# Minibinder replacements against a rust fungus gag domain protein

The target was a retrotransposon gag domain-containing protein from Austropuccinia psidii MF-1, and the sequence used may represent just one domain of it.

Target sequence: MEFIRGIDMIKEDFQLPDRLVTARFNTLFTGSPHRWYMKLRQAHGHQRWTWWKTQIINKWANDARRFKVETAFESSKFNADKDKALPWFCQQKDRLTALYPDMSELMIHRKIL

The site was mostly helical. It included the target's hydrophobic Phe3, Ile7, Ile10, Phe14, Leu16, Leu20, Val21, Phe25, Leu28, Phe29 and Trp60, along with charged Glu2, Arg19 and Arg24. The binder was a 72-residue miniprotein that met it with three helices and adjoining loops.

Starting binder: MKPFKEMTIDEIAEELGRQMSALADDYKAKHEKYGNDPSQEIYRAFSADNLRRFLKGLHDDHIAELEAKAAA

In silico complex, binder last:
Amino acid sequence: MEFIRGIDMIKEDFQLPDRLVTARFNTLFTGSPHRWYMKLRQAHGHQRWTWWKTQIINKWANDARRFKVETAFESSKFNADKDKALPWFCQQKDRLTALYPDMSELMIHRKIL
Amino acid sequence: MKPFKEMTIDEIAEELGRQMSALADDYKAKHEKYGNDPSQEIYRAFSADNLRRFLKGLHDDHIAELEAKAAA
Repeated sequence: MEFIRGIDMIKEDFQLPDRLVTARFNTLFTGSPHRWYMKLRQAHGHQRWTWWKTQIINKWANDARRFKVETAFESSKFNADKDKALPWFCQQKDRLTALYPDMSELMIHRKIL
Repeated sequence: MKPFKEMTIDEIAEELGRQMSALADDYKAKHEKYGNDPSQEIYRAFSADNLRRFLKGLHDDHIAELEAKAAA
């Protein structure tokens, strides 16, 4: 996440105090991101920039990645004219494993087939 | 850029302002370029205006604190 690294480099290079960043941090979010911010602040109290950096990365990097994988899984239909059975099944299995690392083989097979 | 401890407050203000403006400009460009791309949702997490104000506030706060410490 290039923007987040930019803030980190500026903090390090200019010795910007963590408290200045976190004090203005809530002005950064509007709309539904602001509600997300307020929920985390209520649940976890005051936290340092490194903690908030992790939450931002988890929220936007992980949610977008999961949504893309979920969409690909749900939209993929086996098409005998275009697909080979084993490669298509393996791709769907890879998608489910990425979404749910602990899902059993039995459940994977039930969800695809 | 020379080390922070070797910089005057005026040098810090100029260089920090330049880097914060560059970061805000880059985010605005990506916000406009990737606004509709689901894989780039981080560029919709903030408005470009909010980010610029946030960075300007950080700049002004930090310089004010450095000036106050130098006067003490």

All structures and outcomes here come from a predictive model, and real binding may differ. Each step was made from the best design so far, called the baseline, and compared with it. Replaced residues always belong to the binder, and the residues they touch belong to the target.

## Step 1: Gly57→Leu, His62→Tyr

In helix 3, the backbone of Gly57 hydrogen-bonded to target Arg24. His62 bonded to the backbone of Phe14 and touched Leu16 and Leu20. The pair was predicted to be harmless, and the baseline stayed. Leu57 lay against Arg24 and Thr27, while Tyr62 kept the Phe14 bond and reached Pro17. Lost contacts between binder Asp61 and Glu65 and target Leu20 may have offset these gains.

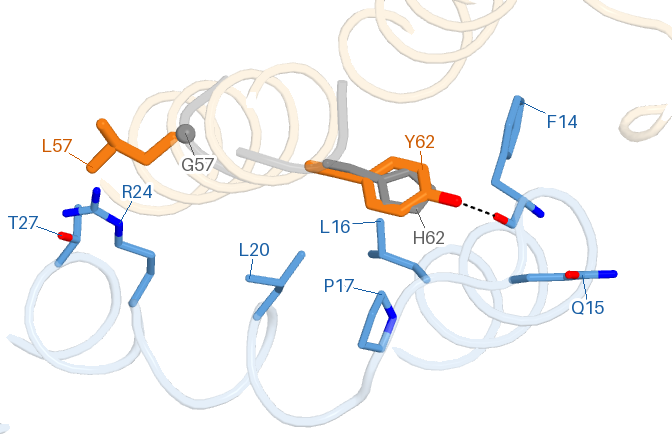
His62→Tyr and Gly57→Leu near target Phe14, Pro17, Arg24 and Thr27, with old side chains gray, new ones orange and target residues blue. Dashes in these pictures mark polar contacts in a single prediction; a bond that most other predictions lack is treated as absent in the text.

## Step 2: Met1→Gln, Lys30→Tyr, Ile42→Lys, Leu51→Met

Met1 touched target Asp13 and Phe14, and Lys30 formed a salt bridge with Glu2. Ile42 met the target's Met1 and Trp60, and Leu51 met Phe3 and Leu28. The variant scored far below the baseline. Met51 kept its partners, but Gln1 and Tyr30 found no lasting contact and Lys42 only grazed Phe3. Losing hydrophobic contacts and a salt bridge together probably explained the drop.

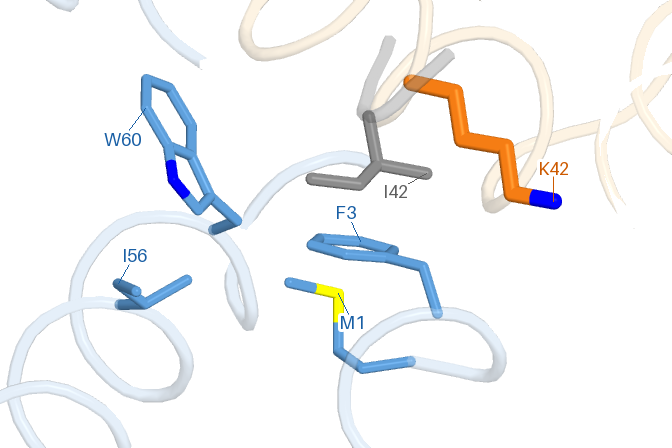
Ile42→Lys beside target Met1, Phe3 and Trp60.

## Step 3: Glu15→Asp, Leu23→Glu

In helix 1, Glu15 rested against target Phe14, and Leu23 against Phe3 and Gly6. The replacements were computed to be strongly unfavorable, and the binder could not be placed reliably. A carboxylate at position 23 would be costly to bury against Phe3, although the shorter Asp15 may also have contributed.

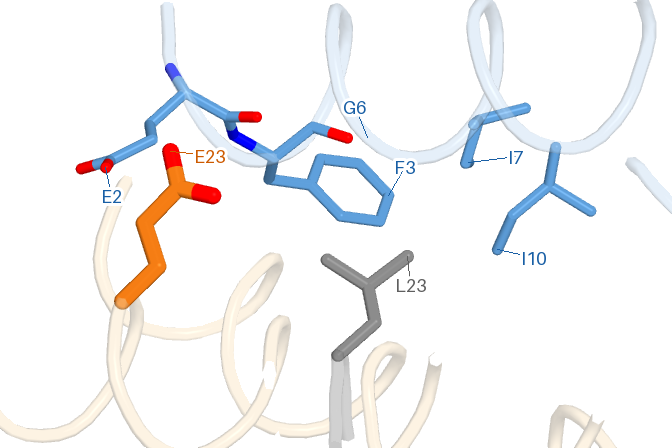
Leu23→Glu overlaid on the earlier design's pose, near target Phe3, Gly6 and Ile7.

## Step 4: Leu16→Gln, His62→Leu

Binder Leu16 touched target Phe14, whose backbone was hydrogen-bonded to His62. This design was expected to be a weaker binder. Gln16 still reached Phe14, but Leu62, whose side chain cannot hydrogen-bond, kept only target Leu16. Binder Leu58 also lost target Leu16 and Leu20, suggesting looser packing around helix 3.

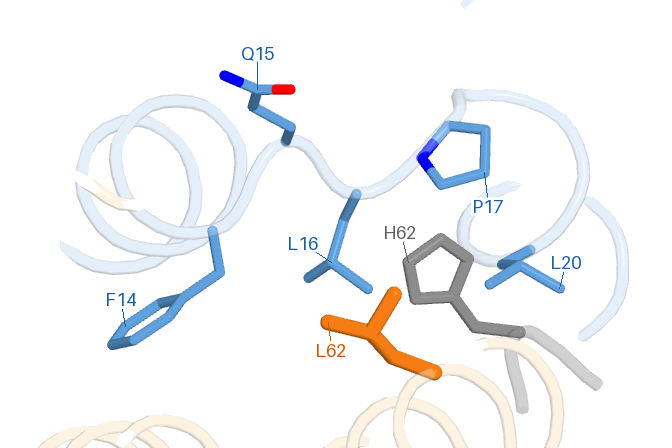
His62→Leu with target Phe14, Leu16 and Leu20.

## Step 5: Met1→Phe, Glu41→Leu, Phe46→Tyr, Phe54→Leu

Met1 lay by target Asp13 and Phe14, and Glu41 brushed Trp60 and Ala64. Phe46, in a loop, contacted Phe3, Leu28 and Phe29, while Phe54 in helix 3 covered Arg24, Phe25 and Leu28. The set was predicted to be very harmful, leaving no dependable binding arrangement. Both phenylalanines had occupied largely hydrophobic surfaces, so adding a hydroxyl to one and shrinking the other were plausible causes.

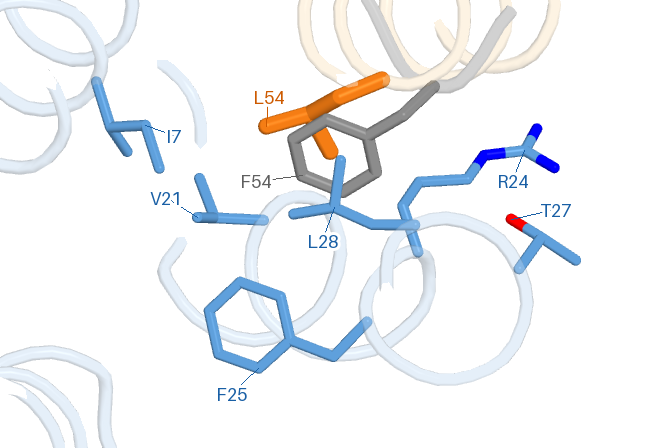
Phe54→Leu near target Arg24, Phe25 and Leu28.

## Step 6: Leu23→Lys, Phe54→Leu

Leu23 sat against target Phe3 and Gly6, and Phe54 against Arg24, Phe25 and Leu28. The result fell far below the baseline, with the binder's position uncertain. Either charge at position 23 had now accompanied a large loss, as would be expected of a hydrophobic spot. Leu54 had also appeared in two such losses, so the blame could not be divided.

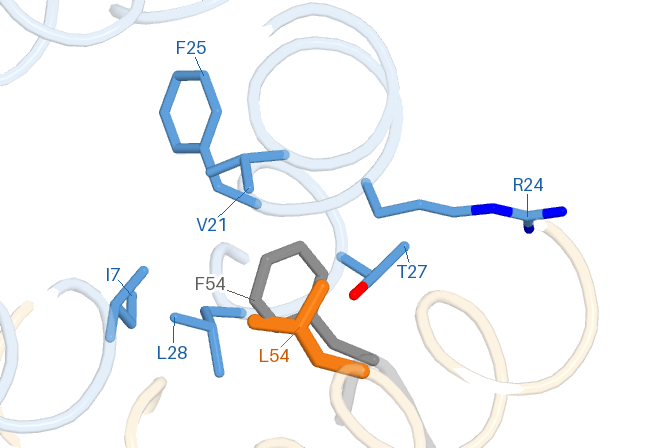
Phe54→Leu among target Val21, Arg24, Phe25 and Leu28.

## Step 7: Met20→Ile, Phe46→Arg

Met20 in helix 1 touched target Ile10, and Phe46 touched Phe3, Leu28 and Phe29. A much weaker binder was expected, and no convincing complex emerged. Arginine probably suited this cluster of nonpolar side chains poorly, though branched Ile20 could also have disturbed its helix.

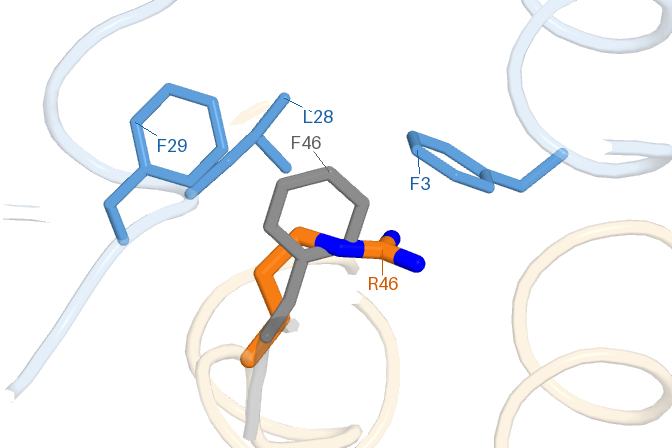
Phe46→Arg beside target Phe3, Leu28 and Phe29.

## Step 8: Tyr27→Phe, Phe54→Tyr

Tyr27 in helix 1 contacted target Phe3, and Phe54 contacted Arg24, Phe25 and Leu28. The pair was predicted to be helpful and became the new baseline. Phe27 kept the Phe3 contact. Tyr54 retained the old partners, added Thr27 and hydrogen-bonded to the backbone of Val21. Each ring may have suited its surroundings better, with a hydroxyl removed beside a nonpolar residue and another placed near a backbone partner. Neither replacement was tested alone.

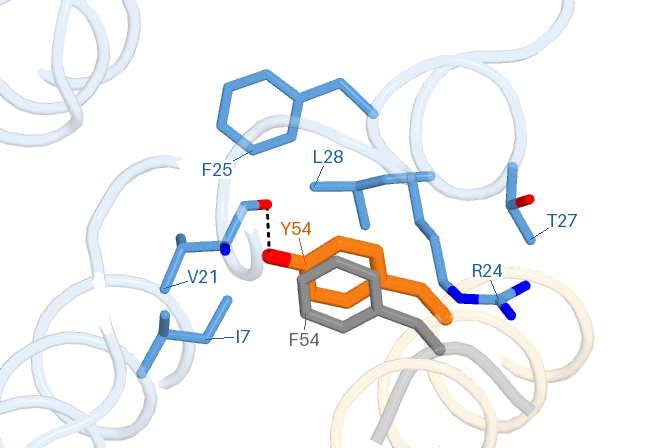
Phe54→Tyr with target Val21, Arg24, Phe25, Thr27 and Leu28.

## Step 9: Leu51→Met, Tyr54→Met, Leu58→Ile, Glu65→Asp

All four lay in helix 3. Leu51 touched target Phe3 and Leu28, Tyr54 bonded to Val21, Leu58 touched Leu16, Leu20 and Val21, and Glu65 paired with Arg19. The combination was computed to be unfavorable. Met51 and Ile58 kept their partners, and Asp65 kept the salt bridge but lost Leu20. Met54 gave up both the Val21 bond and Phe25, a likely part of the cost.

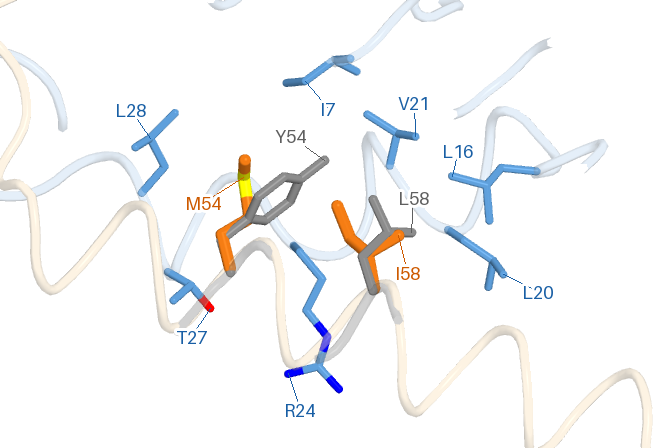
Tyr54→Met and Leu58→Ile near target Leu20, Val21, Arg24 and Leu28.

## Step 10: Leu16→Phe, Ser39→Ala

Binder Leu16 contacted target Phe14, while Ser39, in a loop, skimmed Glu70. The variant scored below the baseline. Ala39 made no lasting contact, and Phe16 spread across target Ile10, Phe14 and Leu16. However, binder Met20 lost Ile10 and Lys30 lost its salt bridge with Glu2. The larger ring may have shifted helix 1.

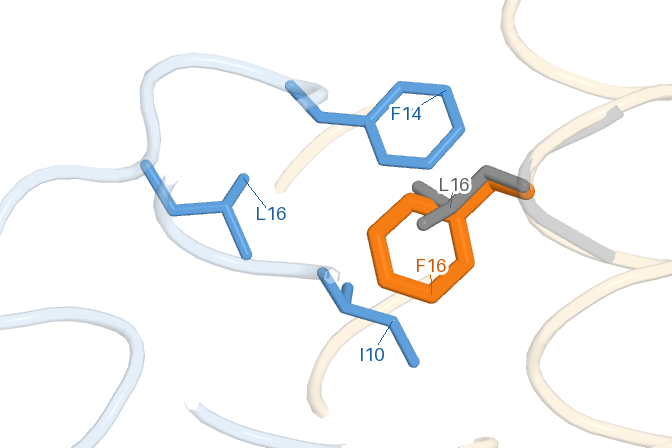
Leu16→Phe against target Ile10, Phe14 and Leu16.

## Step 11: Asn50→Lys, His62→Tyr

Asn50 in helix 3 hydrogen-bonded to target Thr30, and His62 bonded to the Phe14 backbone and touched Leu16. These replacements were predicted to be harmless but were not carried forward. Lys50 touched Thr30 without the bond. Tyr62 again kept the Phe14 bond and reached Pro17, and binder Asp61 and Glu65 again lost Leu20, suggesting an even trade.

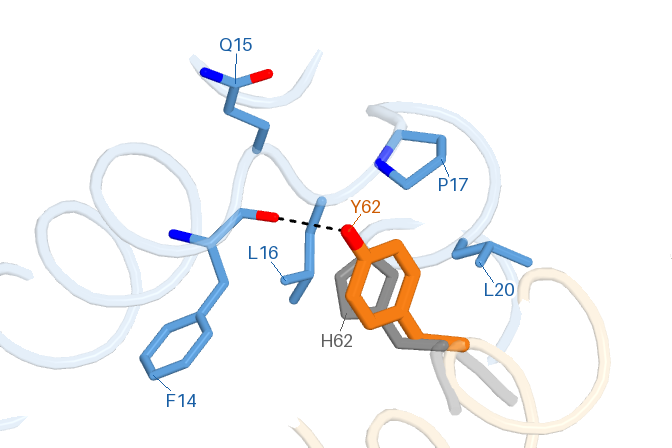
His62→Tyr beside target Phe14, Leu16, Pro17 and Leu20.

## Step 12: Pro38→Lys, Leu55→Tyr

Pro38, in a loop, lightly touched target Arg66, and Leu55 in helix 3 just reached Ile7. The pair was computed to be highly unfavorable, with no trustworthy placement of the binder. Such faint contacts did not explain the loss. The original residues may have supported the binder's own fold.

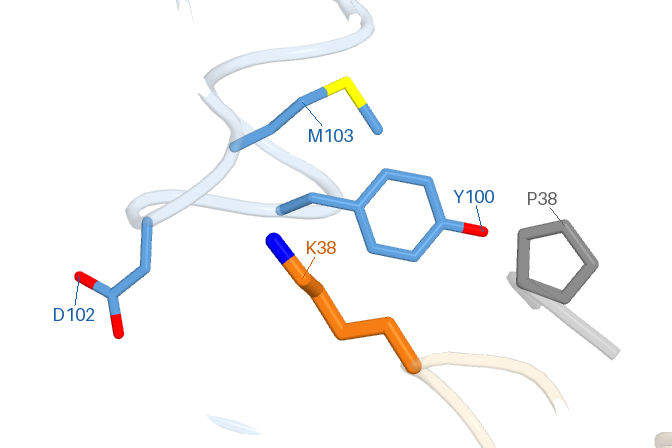
Pro38→Lys overlaid on the earlier design's pose, near target Tyr100, Asp102 and Met103.

## Step 13: Glu15→Ile, His62→Ser

Glu15 leaned on target Phe14, and His62 bonded to that residue's backbone and touched Leu16. Weaker binding was expected. Ile15 still met Phe14, but Ser62 lost the bond and only grazed Leu16 and Leu20. Since tyrosine had been tolerated at position 62 while the leucine and serine variants declined, a ring seemed to fit best, though each came with another replacement.

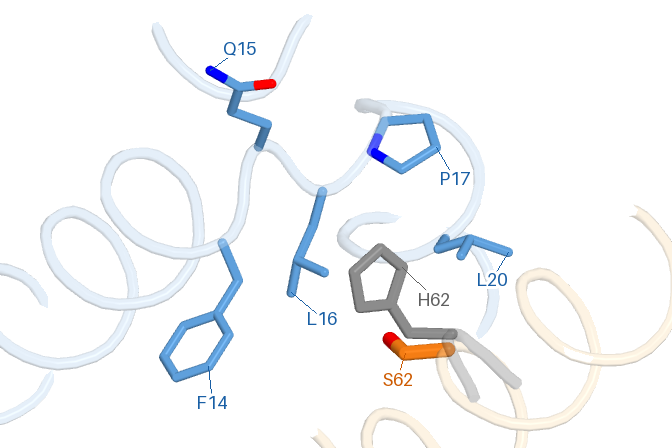
His62→Ser near target Phe14, Leu16 and Leu20.

## Step 14: Arg44→Gln, Glu65→Gln

Arg44 in helix 2 had no consistent partner, while Glu65 formed a salt bridge with target Arg19 and touched Leu20. The variant scored level with the baseline, which was retained. Gln44 stayed clear of the target, and Gln65 only brushed Pro17, Arg19 and Leu20. The salt bridge apparently mattered little, perhaps because it was exposed to water.

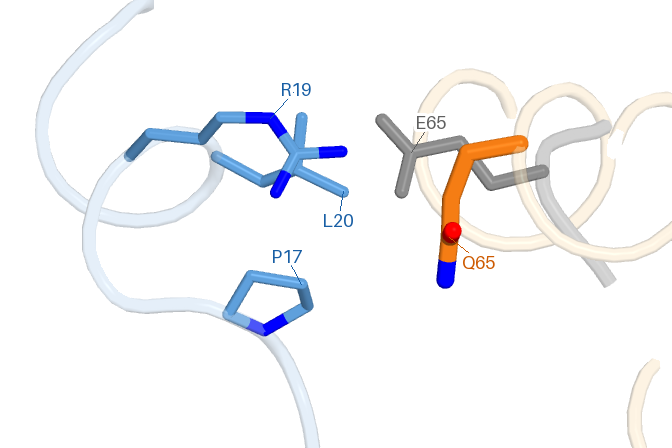
Glu65→Gln with target Pro17, Arg19 and Leu20.

## Step 15: Glu41→Asp, Asn50→Ser, Gly57→Ala, Leu58→Asn

Glu41 touched target Trp60 and paired with Arg66. Asn50 bonded to Thr30, the Gly57 backbone bonded to Arg24, and Leu58 nestled among Leu16, Leu20 and Val21. The set was predicted to be severely harmful, and the complex was poorly defined. Polar Asn58 in a hydrophobic patch was a likely cause. Added bulk at position 57 was less suspect, since leucine had been tolerated there.

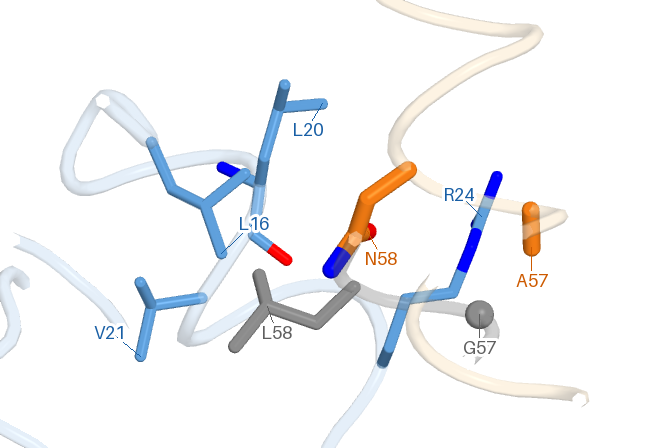
Leu58→Asn and Gly57→Ala near target Leu16, Leu20, Val21 and Arg24.

## Step 16: Ile12→Leu, Leu23→Trp, Phe46→Tyr, Leu58→Glu

Ile12 touched target Phe14, and Leu23 touched Phe3, Gly6 and Ile7. Phe46 now reached Pro33 and Trp60 as well as Phe3, Leu28 and Phe29, and Leu58 met Leu16, Leu20 and Val21. The design scored far below the baseline and could not be positioned with confidence. Bulk at position 23, a hydroxyl at 46 or a charge at 58 could each have disrupted close hydrophobic packing.

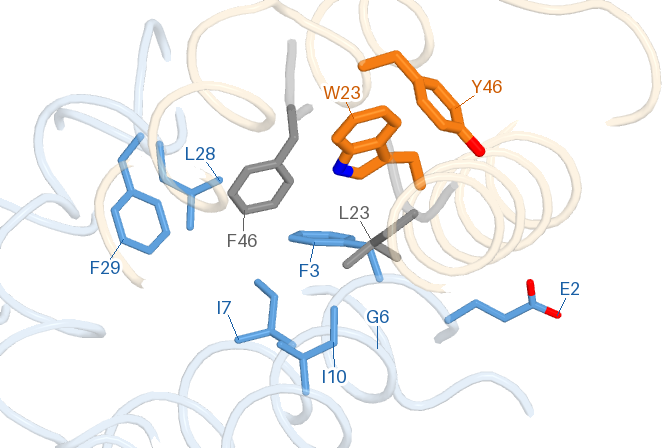
Phe46→Tyr and Leu23→Trp overlaid on the earlier design's pose, near target Phe3, Ile7, Leu28 and Phe29.

## Step 17: Phe4→Val, Gln40→Lys, Ala45→Thr, Asn50→Lys

In the loops, Phe4 touched target Phe14 and Gln15, and Gln40 had no stable partner. Ala45 in helix 2 met Pro33 and Trp60, and Asn50 bonded to Thr30. This variant was expected to be a stronger binder and became the baseline.

Val4 kept only Phe14, Thr45 kept both partners, and Lys50 skimmed Thr27 and Thr30. Lys40 sat near the like-charged Arg66, and binder His62 lost its Phe14 bond. These contacts did not account for the gain. Threonine may have filled the space by Trp60 better, but no replacement was isolated.

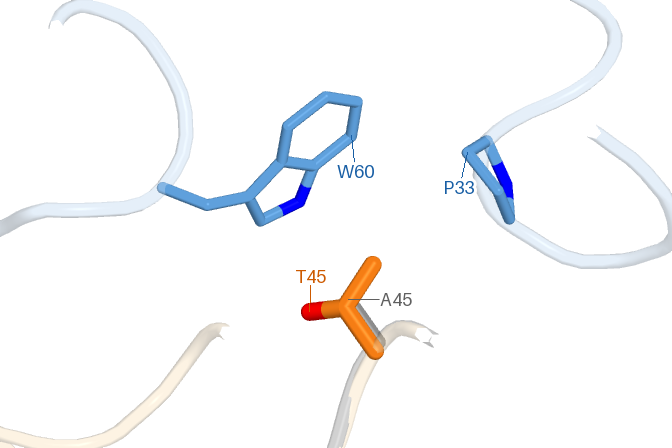
Ala45→Thr beside target Pro33 and Trp60.

## Step 18: Val4→Gly, Lys30→Gln, Tyr54→Gly, Leu58→Lys

Val4 touched target Phe14, and Lys30 paired with Glu2. Tyr54 bonded to Val21 and covered Arg24, Phe25, Thr27 and Leu28, while Leu58 met Leu16, Leu20 and Val21. The replacements were computed to be very unfavorable, and no reliable complex formed. Removing the ring at 54 and putting a charge at 58 probably stripped helix 3 of much of its grip.

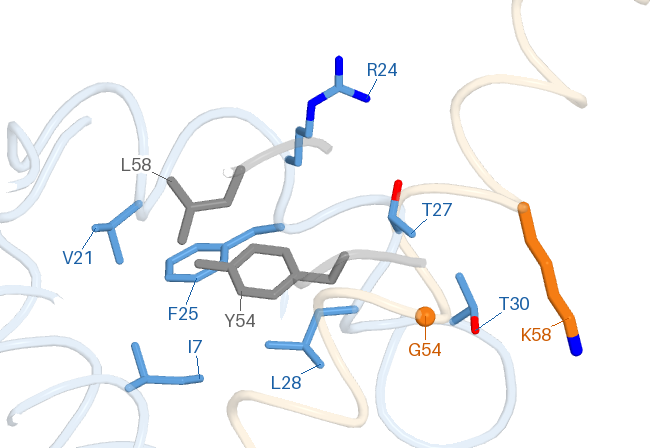
Tyr54→Gly and Leu58→Lys overlaid on the earlier design's pose, near target Val21, Arg24, Phe25 and Leu28.

## Step 19: Ser39→Lys, Thr45→Ser, Leu51→Phe, Gly57→Asp

Ser39 had no regular contact, Thr45 touched target Pro33 and Trp60, Leu51 touched Phe3 and Leu28, and the Gly57 backbone bonded to Arg24. The set was predicted to be harmful. Yet Lys39 reached Phe67, Ser45 hydrogen-bonded to Trp60, Phe51 added Ile7, and Asp57 formed a salt bridge with Arg24. The contacts left the decline unexplained, although crowding by Phe51 was one possibility.

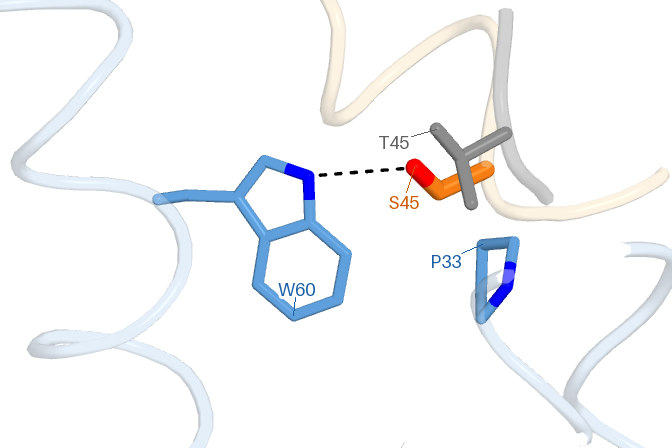
Thr45→Ser with target Pro33 and Trp60.

## The final design

The best design came from step 17. It carried Tyr27→Phe and Phe54→Tyr from step 8, plus Phe4→Val, Gln40→Lys, Ala45→Thr and Asn50→Lys. It scored far above the starting binder, and its interface was predicted with confidence.

Final binder: MKPVKEMTIDEIAEELGRQMSALADDFKAKHEKYGNDPSKEIYRTFSADKLRRYLKGLHDDHIAELEAKAAA

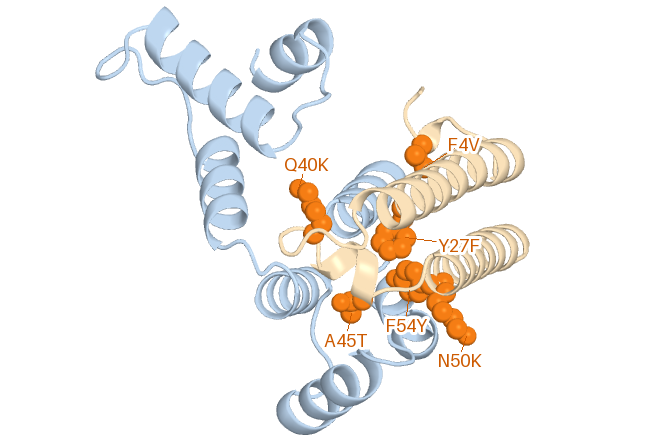
The whole final complex, with the target pale blue, the binder pale orange and side chains that differ from the start as orange spheres.

## What the predictions favored

Because replacements always came in groups, the preferences at single positions remained inferences. The predictions favored a well-fitted hydrophobic face. Binder Leu23, Phe27, Ile42, Phe46 and Leu51 surrounded target Phe3, with Phe46 extending to Leu28, Phe29 and Trp60. Binder Leu58 covered target Leu16, Leu20 and Val21, and Leu16 and its helix 1 neighbors enclosed target Phe14.

Binder position 54 did best with an aromatic ring, particularly a tyrosine able to bond to the backbone of target Val21. Histidine or tyrosine suited position 62, and the small threonine fitted at 45. Binder Lys30 and Asp61 kept salt bridges with target Glu2 and Arg24, while the bridge from Glu65 to Arg19 appeared dispensable.

The predictions argued against charged or polar side chains at binder positions 23, 46 and 58, and against losing the ring at 54. Larger rings at 16, 23, 51 and 55 also appeared only in designs that scored below their baseline, even where they added contacts. Overall, the predictions favored keeping the close nonpolar fit and adding polar groups only where the target offered a partner.